TsaE from Algoriphagus is a bacterial protein involved in making threonylcarbamoyladenosine, a tRNA modification. The site addressed here by a nanobody (VHH) spans helices, strands and loops, and mixes acidic side chains, hydrophobic patches and exposed backbone.

Target sequence: MDQIQEAAHQVIGVAGEEKIWIFQGQMGAGKTTLIKALAGEMGVKDQVSSPTFGIVNEYSTLTGPKIYHFDFYRLDDPTEALDIGIEEYFYSGEYCWIEWAEKIAEFIPEDFLLIRISSNSDQSRAITIQHSKDVN

Starting nanobody: EVQLVESGGGLVQPGGSLTLSCAASGFTISDNSLAWYRQAPGKKRELVAGIKSNGITVYMDSVKGRFTISRDNAKNSVYLQMNSLRAEDTAVYYCATTSITEESFGRVWGQGTLVTVSS

Computed backbone of the complex, before any changes:
């Protein structure tokens, strides 16, 4: 609870100008929970949840860019991402928060923020944050 | 050591054709998704075309119908056939592989090969 808000502060504090945020972790690791906390920190008033129809939700922030929240879990064919215009989203200058990016590995832009969420043995979560230049 | 090495770039007239090659070493491309990106002066690298390990291909709208990505697993190589070239295709072209699982993320870039489309 307090840990998730502290994690959200840390992510925002190190993100800089990066607009493409990739959330990596096993199912149930807390990706959507962190996304809800991040959206709250950025003034989103909309109900935040994983997309129910299609693969993307749009949230408005109070004063900043929009947030496009992608969940590619159900994507079977990467050409489906092109059908929704994924290139327009990724190069729009708006935030793109991406769950299950492994489904669209060949579309990943050059620059991004990588947010890893893993479980510790005591049921707590570990979160690491890397800019794309620091990912090998 | 994992490496990607591009070749085949050069000067070509508008309307011409060129084939780029990307040779992989230190890993087997059969299990990997590969893509071509390009970077024009003063711009960020942008996706051009990608090919999944299962052979599914994707293309950005700007090159669809003109460019063809292919793979040859026996030669451990990926190719980009570029037809009907235009001045705006001038860029350094990069081959890349991205490996993503629930627990890992890896990206390898080649050194790039320059394509200049000019009369």
């Amino acid at each position: 609870m307090d840990q998730i808000q502290e994690a959200a502060h840390q992510v925002i504090g190190v993100a800089g100008e990066e607009k493409i945020w990739i959330f990596q972790g096993q199912m149930g690791a807390g990706k959507t929970t962190l996304i809800k906390a991040l959206a709250g920190e950025m003034g989103v008033k909309d109900q935040v949840s994983s997309p129910t129809f299609g693969i993307v939700n749009e949230y408005s922030t109070l004063t900043g860019p929009k947030i496009y929240h992608f969940d590619f879990y159900r994507l079977d064919d990467p050409t489906e991402a092109l059908d929704i215009g994924i290139e327009e989203y990724f190069y729009s200058g708006e935030y793109c928060w991406i769950e299950w990016a492994e489904k669209i590995a060949e579309f990943i832009p050059e620059d991004f923020l990588l947010i890893r969420i893993s479980s510790n043995s005591d049921q707590s979560r570990a979160i690491t944050i890397q800019h794309s230049k620091d990912v090998n | 050591e994992v490496q990607l090495v591009e070749s085949g770039g050069g000067l070509v007239q508008p309307g011409g054709s060129l084939t780029l090659s990307c040779a992989a070493s230190g890993f087997t491309i059969s299990d990997n998704s590969l893509a071509w990106y390009r970077q024009a002066p003063g711009k960020k690298r942008e996706l051009v075309a990608g090919i999944k390990s299962n052979g599914i291909t994707v293309y950005m709208d700007s090159v669809k119908g003109r460019f063809t990505i292919s793979r040859d697993n026996a030669k451990n190589s990926v190719y980009l056939q570029m037809n009907s070239l235009r001045a705006e295709d001038t860029a350094v072209y990069y081959c890349a592989t991205t490996s993503i699982t629930e627990e890992s993320f890896g990206r390898v870039w080649g050194q790039g090969t320059l394509v200049t489309v000019s009369s």

All structures and outcomes below come from a structural model, so they are plausible predictions that no experiment has checked. Residues are numbered sequentially along each chain, not by an antibody scheme. Each variant is made from, and compared with, the template: the best design so far, initially the starting nanobody.

## Variant 1: Y59G and T98I

Together, Y59G in CDR2 and T98I in CDR3 leave predicted binding about the same, and the template stays. Position 59 only grazes target L82, as either tyrosine or glycine. Isoleucine at 98 rests against target A105, as threonine does. The mutations could both be neutral, or they could cancel.

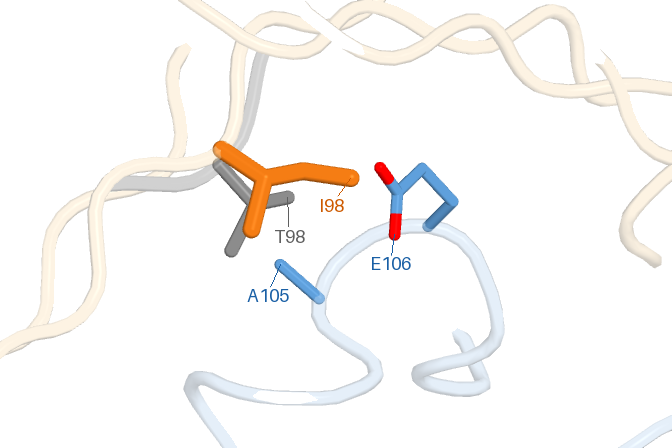
T98I beside target A105 and E106, with the old side chain in gray, the new one in orange and target residues in blue. Each close-up shows one of several predicted models, with close polar atoms joined by dashes; the text follows the consensus of the predictions, so the two can differ.

## Variant 2: I100Y and G106H

The CDR3 mutations I100Y and G106H give a poorer predicted binder. In the template, I100 lies against target A101, E102 and A105, while G106 just brushes target N136. The variant cannot be placed reliably on the target. Either added ring might crowd the loop, but their effects cannot be separated.

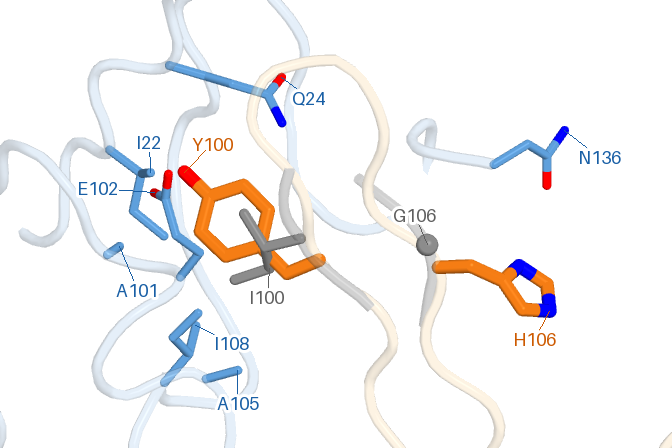
I100Y and G106H with target residues including A101, E102, A105 and N136.

## Variant 3: F105Q

F105Q in CDR3 is predicted to weaken binding greatly. The phenylalanine sits in a hydrophobic patch formed by target I22, F112, L114 and V135. With glutamine, the model finds no dependable binding position, probably because a polar amide is a poor substitute for a ring among these nonpolar side chains.

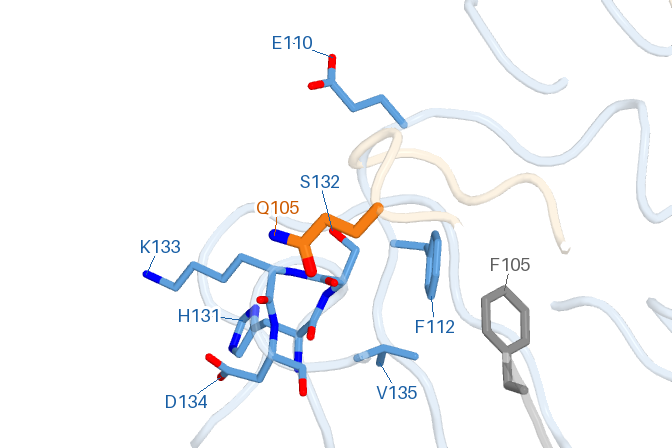
F105Q laid onto the template's pose, with target residues including E110, F112 and V135.

## Variant 4: T101V and R107N

With T101V and R107N, both in CDR3, the nanobody is a far poorer predicted binder. Template T101 hydrogen-bonds to target Q24 through its backbone, which valine could in principle also do. Binder R107 bonds to the backbone of target I108 and P109, which the shorter asparagine may not reach. That makes R107N the likelier cause, though it is not isolated and the variant's placement is uncertain.

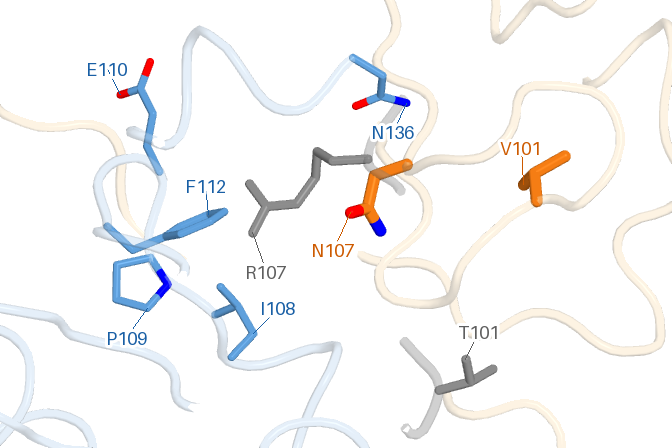
R107N and T101V laid onto the template's pose, with target residues including I108, P109 and E110.

## Variant 5: T98I

T98I alone is predicted to strengthen binding, and this variant becomes the template. Isoleucine keeps the contact with target A105 and extends it to E106, plausibly because it offers more nonpolar surface than threonine.

The framework contacts also rearrange. Binder Y37 moves its hydrogen bond from the backbone of target I108 to that of E106, and binder K44 trades a salt bridge with target D111 for contact with Y91. The result suggests that Y59G offsets the benefit of T98I in variant 1.

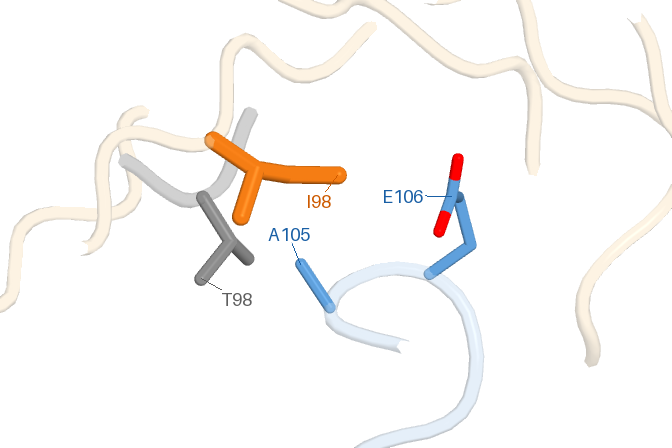
T98I next to target A105 and E106.

## Variant 6: Y59R

Y59R yields a poorer predicted binder and is not kept. Both side chains make only marginal contact with target L82. Elsewhere, binder Y37 and K44 return to their earlier partners, V58 loses contact with target T79, and binder S33 gains a hydrogen bond to target E106. The contacts at 59 do not explain the loss, so the tyrosine may matter indirectly.

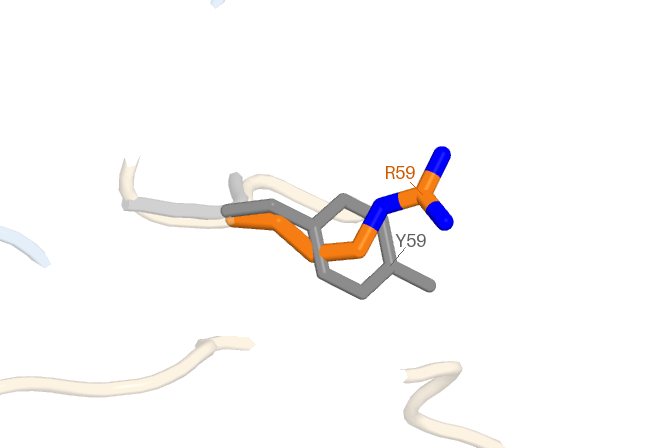
Y59R with the old binder laid onto the new pose and no target residue close enough to draw.

## Variant 7: I98W and F105W

Predicted binding is essentially unchanged by I98W with F105W, so neither is carried forward. W98 touches target A105 and E106, as isoleucine does. W105 stays in the hydrophobic patch and adds target I22 and A101 to the current template's contacts. Meanwhile, binder I100 loses target A105, and binder E103 loses a backbone hydrogen bond to target R116. Larger rings appear to fit, with no net benefit as a pair.

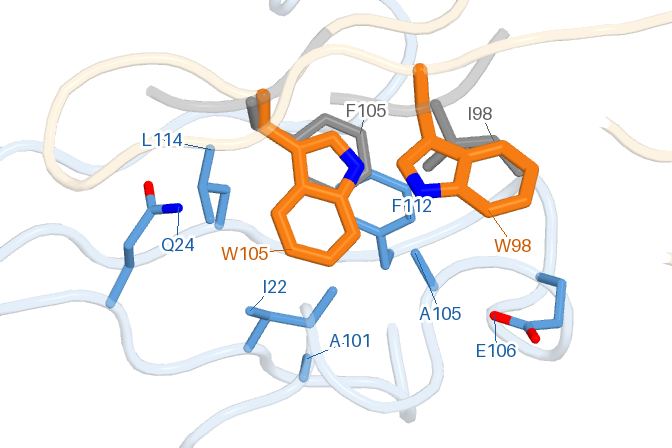
F105W and I98W among target residues including I22, A105, E106, F112 and L114.

## Variant 8: I98P

I98P makes a much poorer predicted binder. The isoleucine lies against target A105 and E106, whereas the proline variant has no trustworthy modelled complex. Proline restricts the backbone and lacks an amide hydrogen, so it may distort the base of CDR3.

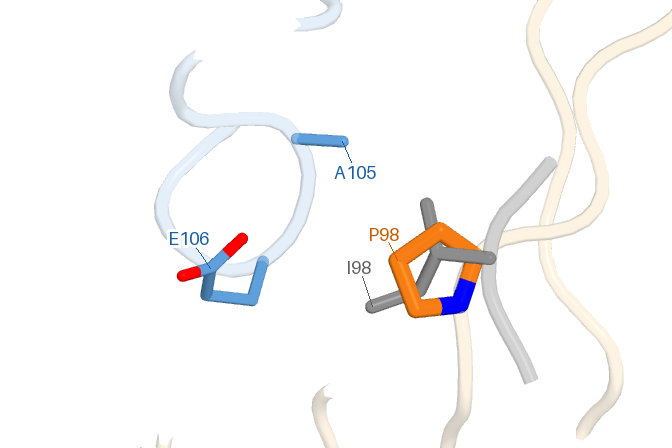
I98P with target A105 and E106.

## Variant 9: K52R

K52R in CDR2 gives a better predicted binder and joins the template. Like lysine, arginine rests against target P78 and forms a salt bridge with E106. It also hydrogen-bonds to the backbone of target K103. Its longer reach and branched guanidinium group probably let it serve a carboxylate and a backbone carbonyl at once.

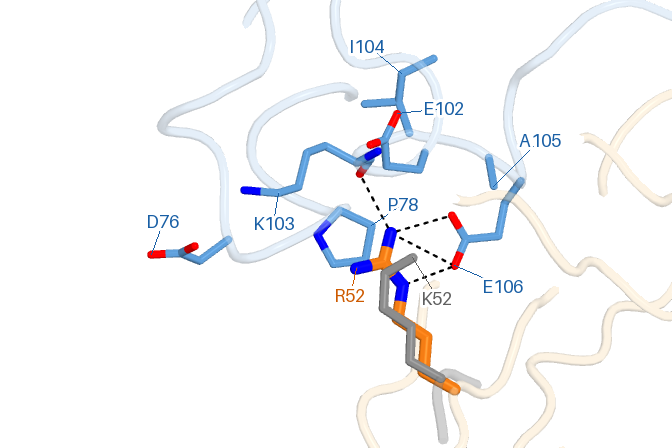
K52R with target residues including P78, K103 and E106.

## Variant 10: R52Y and I98N

Combining R52Y with I98N is predicted to weaken binding sharply. Tyrosine lacks the charge that pairs with target E106, and asparagine puts a polar group where isoleucine meets target A105 and E106. Both could contribute, but the modelled complex is too uncertain to show the new contacts.

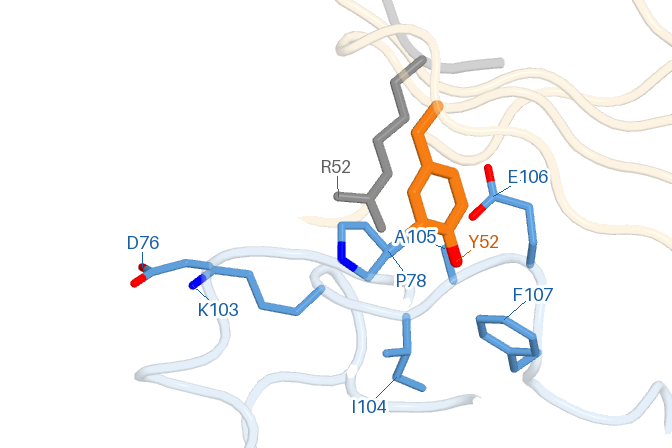
R52Y with target residues including P78, K103 and E106.

## Variant 11: R52N and R107W

The variant carrying R52N and R107W is a far poorer predicted binder. In the template, R52 engages the target's E106 side chain and K103 backbone, while binder R107 bonds to the backbone of target I108 and P109. No reliable arrangement emerges for the variant. Neither replacement has arginine's charge or range of hydrogen bonds, so one or both anchors are probably lost.

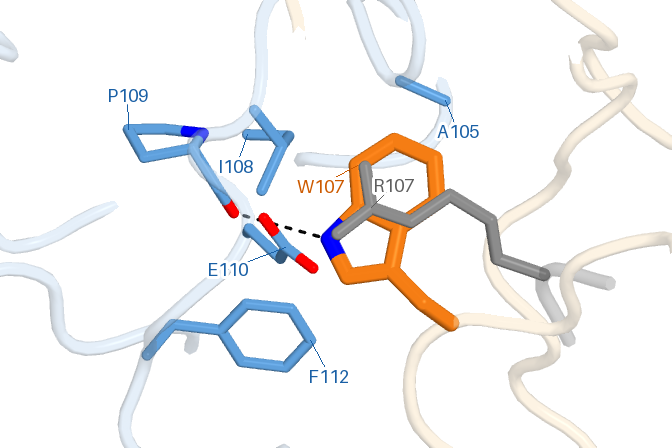
R107W with target residues including I108, P109 and E110.

## Variant 12: I98E and I100R

I98E with I100R is predicted to weaken binding severely. E98 loses target A105 and lies against E106, a like charge. R100 only skims target E102, where isoleucine contacts both E102 and A105. The nanobody shifts, and binder T101 and E102 lose their backbone hydrogen bonds to target Q24 and G25. Although this target helix is acidic, nonpolar contact around A105 seems to suit it better than this pair of charges.

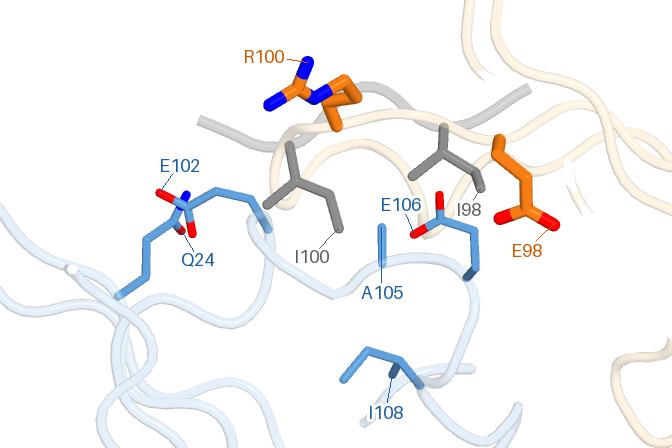
I98E and I100R with target residues including Q24, E102, A105 and E106.

## Variant 13: S104Y

S104Y in CDR3 has no clear effect on predicted binding, and the template keeps serine. Both residues hydrogen-bond to target Q24 through their backbone, which probably explains why the larger side chain matters so little.

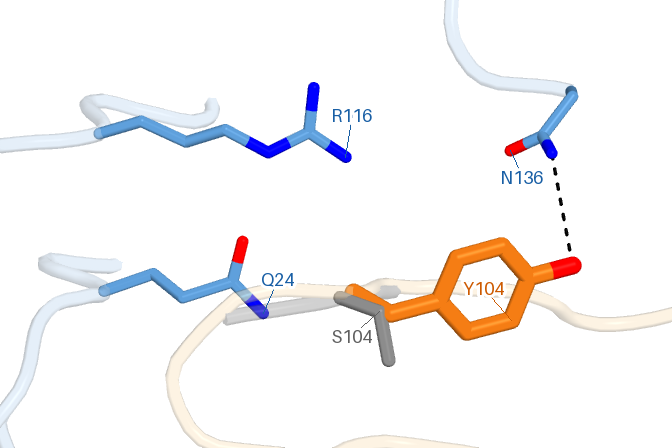
S104Y near target Q24, R116 and N136.

## Variant 14: F105S

F105S produces a much poorer predicted binder. The template's ring contacts target I108, F112, L114 and V135, while the serine variant cannot be positioned with any certainty. A small polar side chain presumably leaves the hydrophobic patch uncovered, in keeping with the result for glutamine.

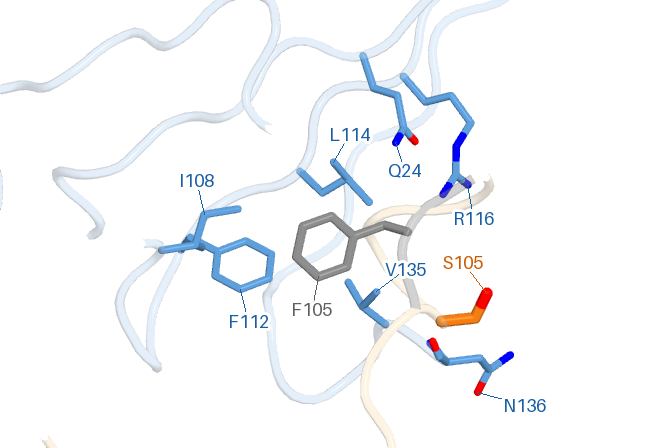
F105S laid onto the template's pose, with target residues including I108, F112, L114 and V135.

## Variant 15: R52Y

On its own, R52Y is predicted to weaken binding greatly. Tyrosine lies against target P78 and E106, but the salt bridge to E106 and the hydrogen bond to the K103 backbone are gone. Binder S33, A35 and V58 gain contacts with target E106 or F107. This extra packing apparently cannot replace the charged and polar interactions.

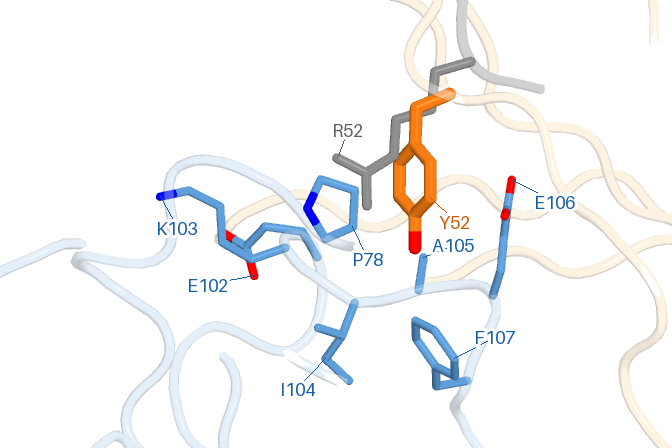
R52Y beside target residues including P78, K103, E106 and F107.

## Variant 16: S104T

The S104T variant is about as good a predicted binder as the template and is not adopted. The backbone hydrogen bond to target Q24 persists, as it does with tyrosine, again suggesting that the side chain contributes little.

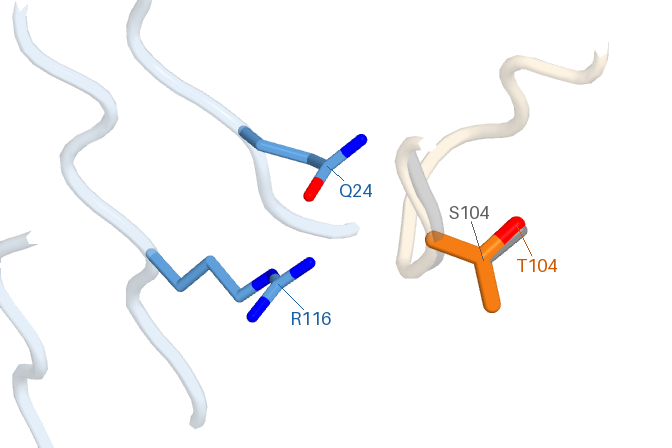
S104T near target Q24 and R116.

## Variant 17: S33I and G106T

S33I in CDR1 and G106T in CDR3 together make a better predicted binder, which becomes the template. S33 has no consistent target contact, whereas I33 reaches target E106. Position 106 of the binder only grazes target N136, before and after. Binder V58 gains contacts with target E106 and F107, and binder F105 with target I22, while binder I98 loses target E106. The new packing points to S33I, but neither mutation is tested alone.

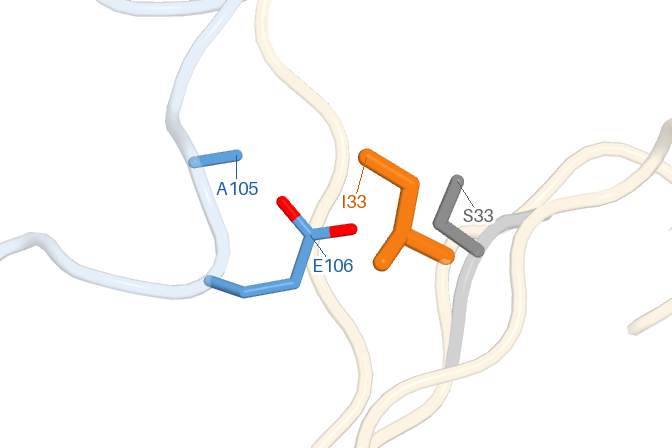
S33I beside target A105 and E106.

## Variant 18: R52K and T57V

The CDR2 pair R52K and T57V is predicted to weaken binding, so the template stays. Lysine keeps the contact with target P78 and the salt bridge to E106, but lacks the hydrogen bonds that arginine now makes to the backbone of target E102 and K103. Position 57 hardly meets target T79 either way, and binder V58 and F105 lose the contacts gained in variant 17. Given variant 9, R52K is the likelier cause.

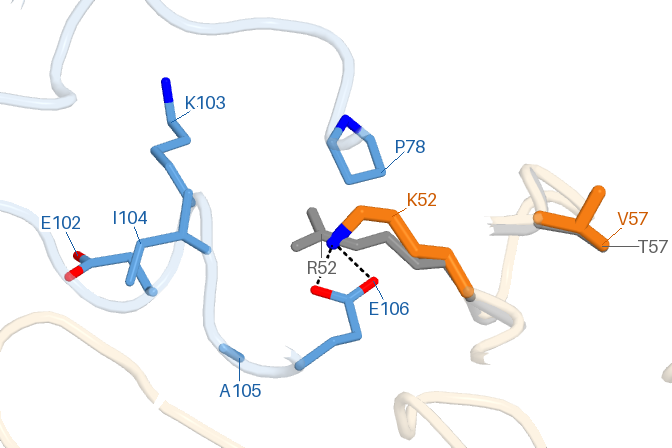
R52K and T57V with target residues including P78, E102, K103 and E106.

## The best design and what the target favors

Variant 17 is the best design overall. It carries S33I, K52R, T98I and G106T, and is a far better predicted binder than the starting nanobody, with a confidently modelled interface.

Final sequence: EVQLVESGGGLVQPGGSLTLSCAASGFTISDNILAWYRQAPGKKRELVAGIRSNGITVYMDSVKGRFTISRDNAKNSVYLQMNSLRAEDTAVYYCATISITEESFTRVWGQGTLVTVSS

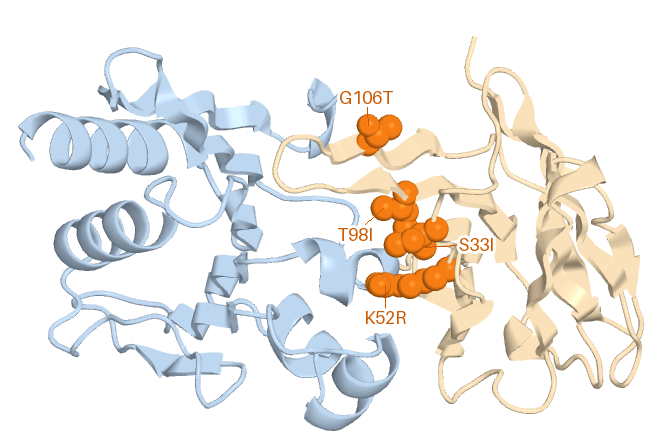
The whole final complex, with the target in pale blue, the binder in pale orange and side chains that differ from the start as orange spheres.

The predictions favor a binder that surrounds target E106 with both charge and packing. Arginine at binder position 52 supplies a salt bridge and bonds to the target backbone; lysine does less well, and tyrosine far less. Nonpolar side chains suit the positions nearby: isoleucine at 98 against target A105 and, on the evidence of paired mutations only, isoleucine at 33 and 100. Binder L47 and V58 extend this surface onto target F107.

In CDR3, the predictions favor an aromatic ring at 105 for the patch formed by target I22, I108, F112, L114 and V135. Phenylalanine serves, and tryptophan appears tolerated. Arginine at binder 107 bonds to the backbone of target I108, P109 and E110 and is probably worth keeping, though it is never changed alone. The loop should also hold its backbone hydrogen bonds to target Q24 and G25, while binder position 104 accepts serine, threonine or tyrosine.

The changes to avoid in the binder, as modelled, are glutamine or serine at 105, loss of the positive charge at 52, proline at 98, and the charged pair E98 and R100. Replacing Y59 also looks unfavorable, despite its slight contact with the target.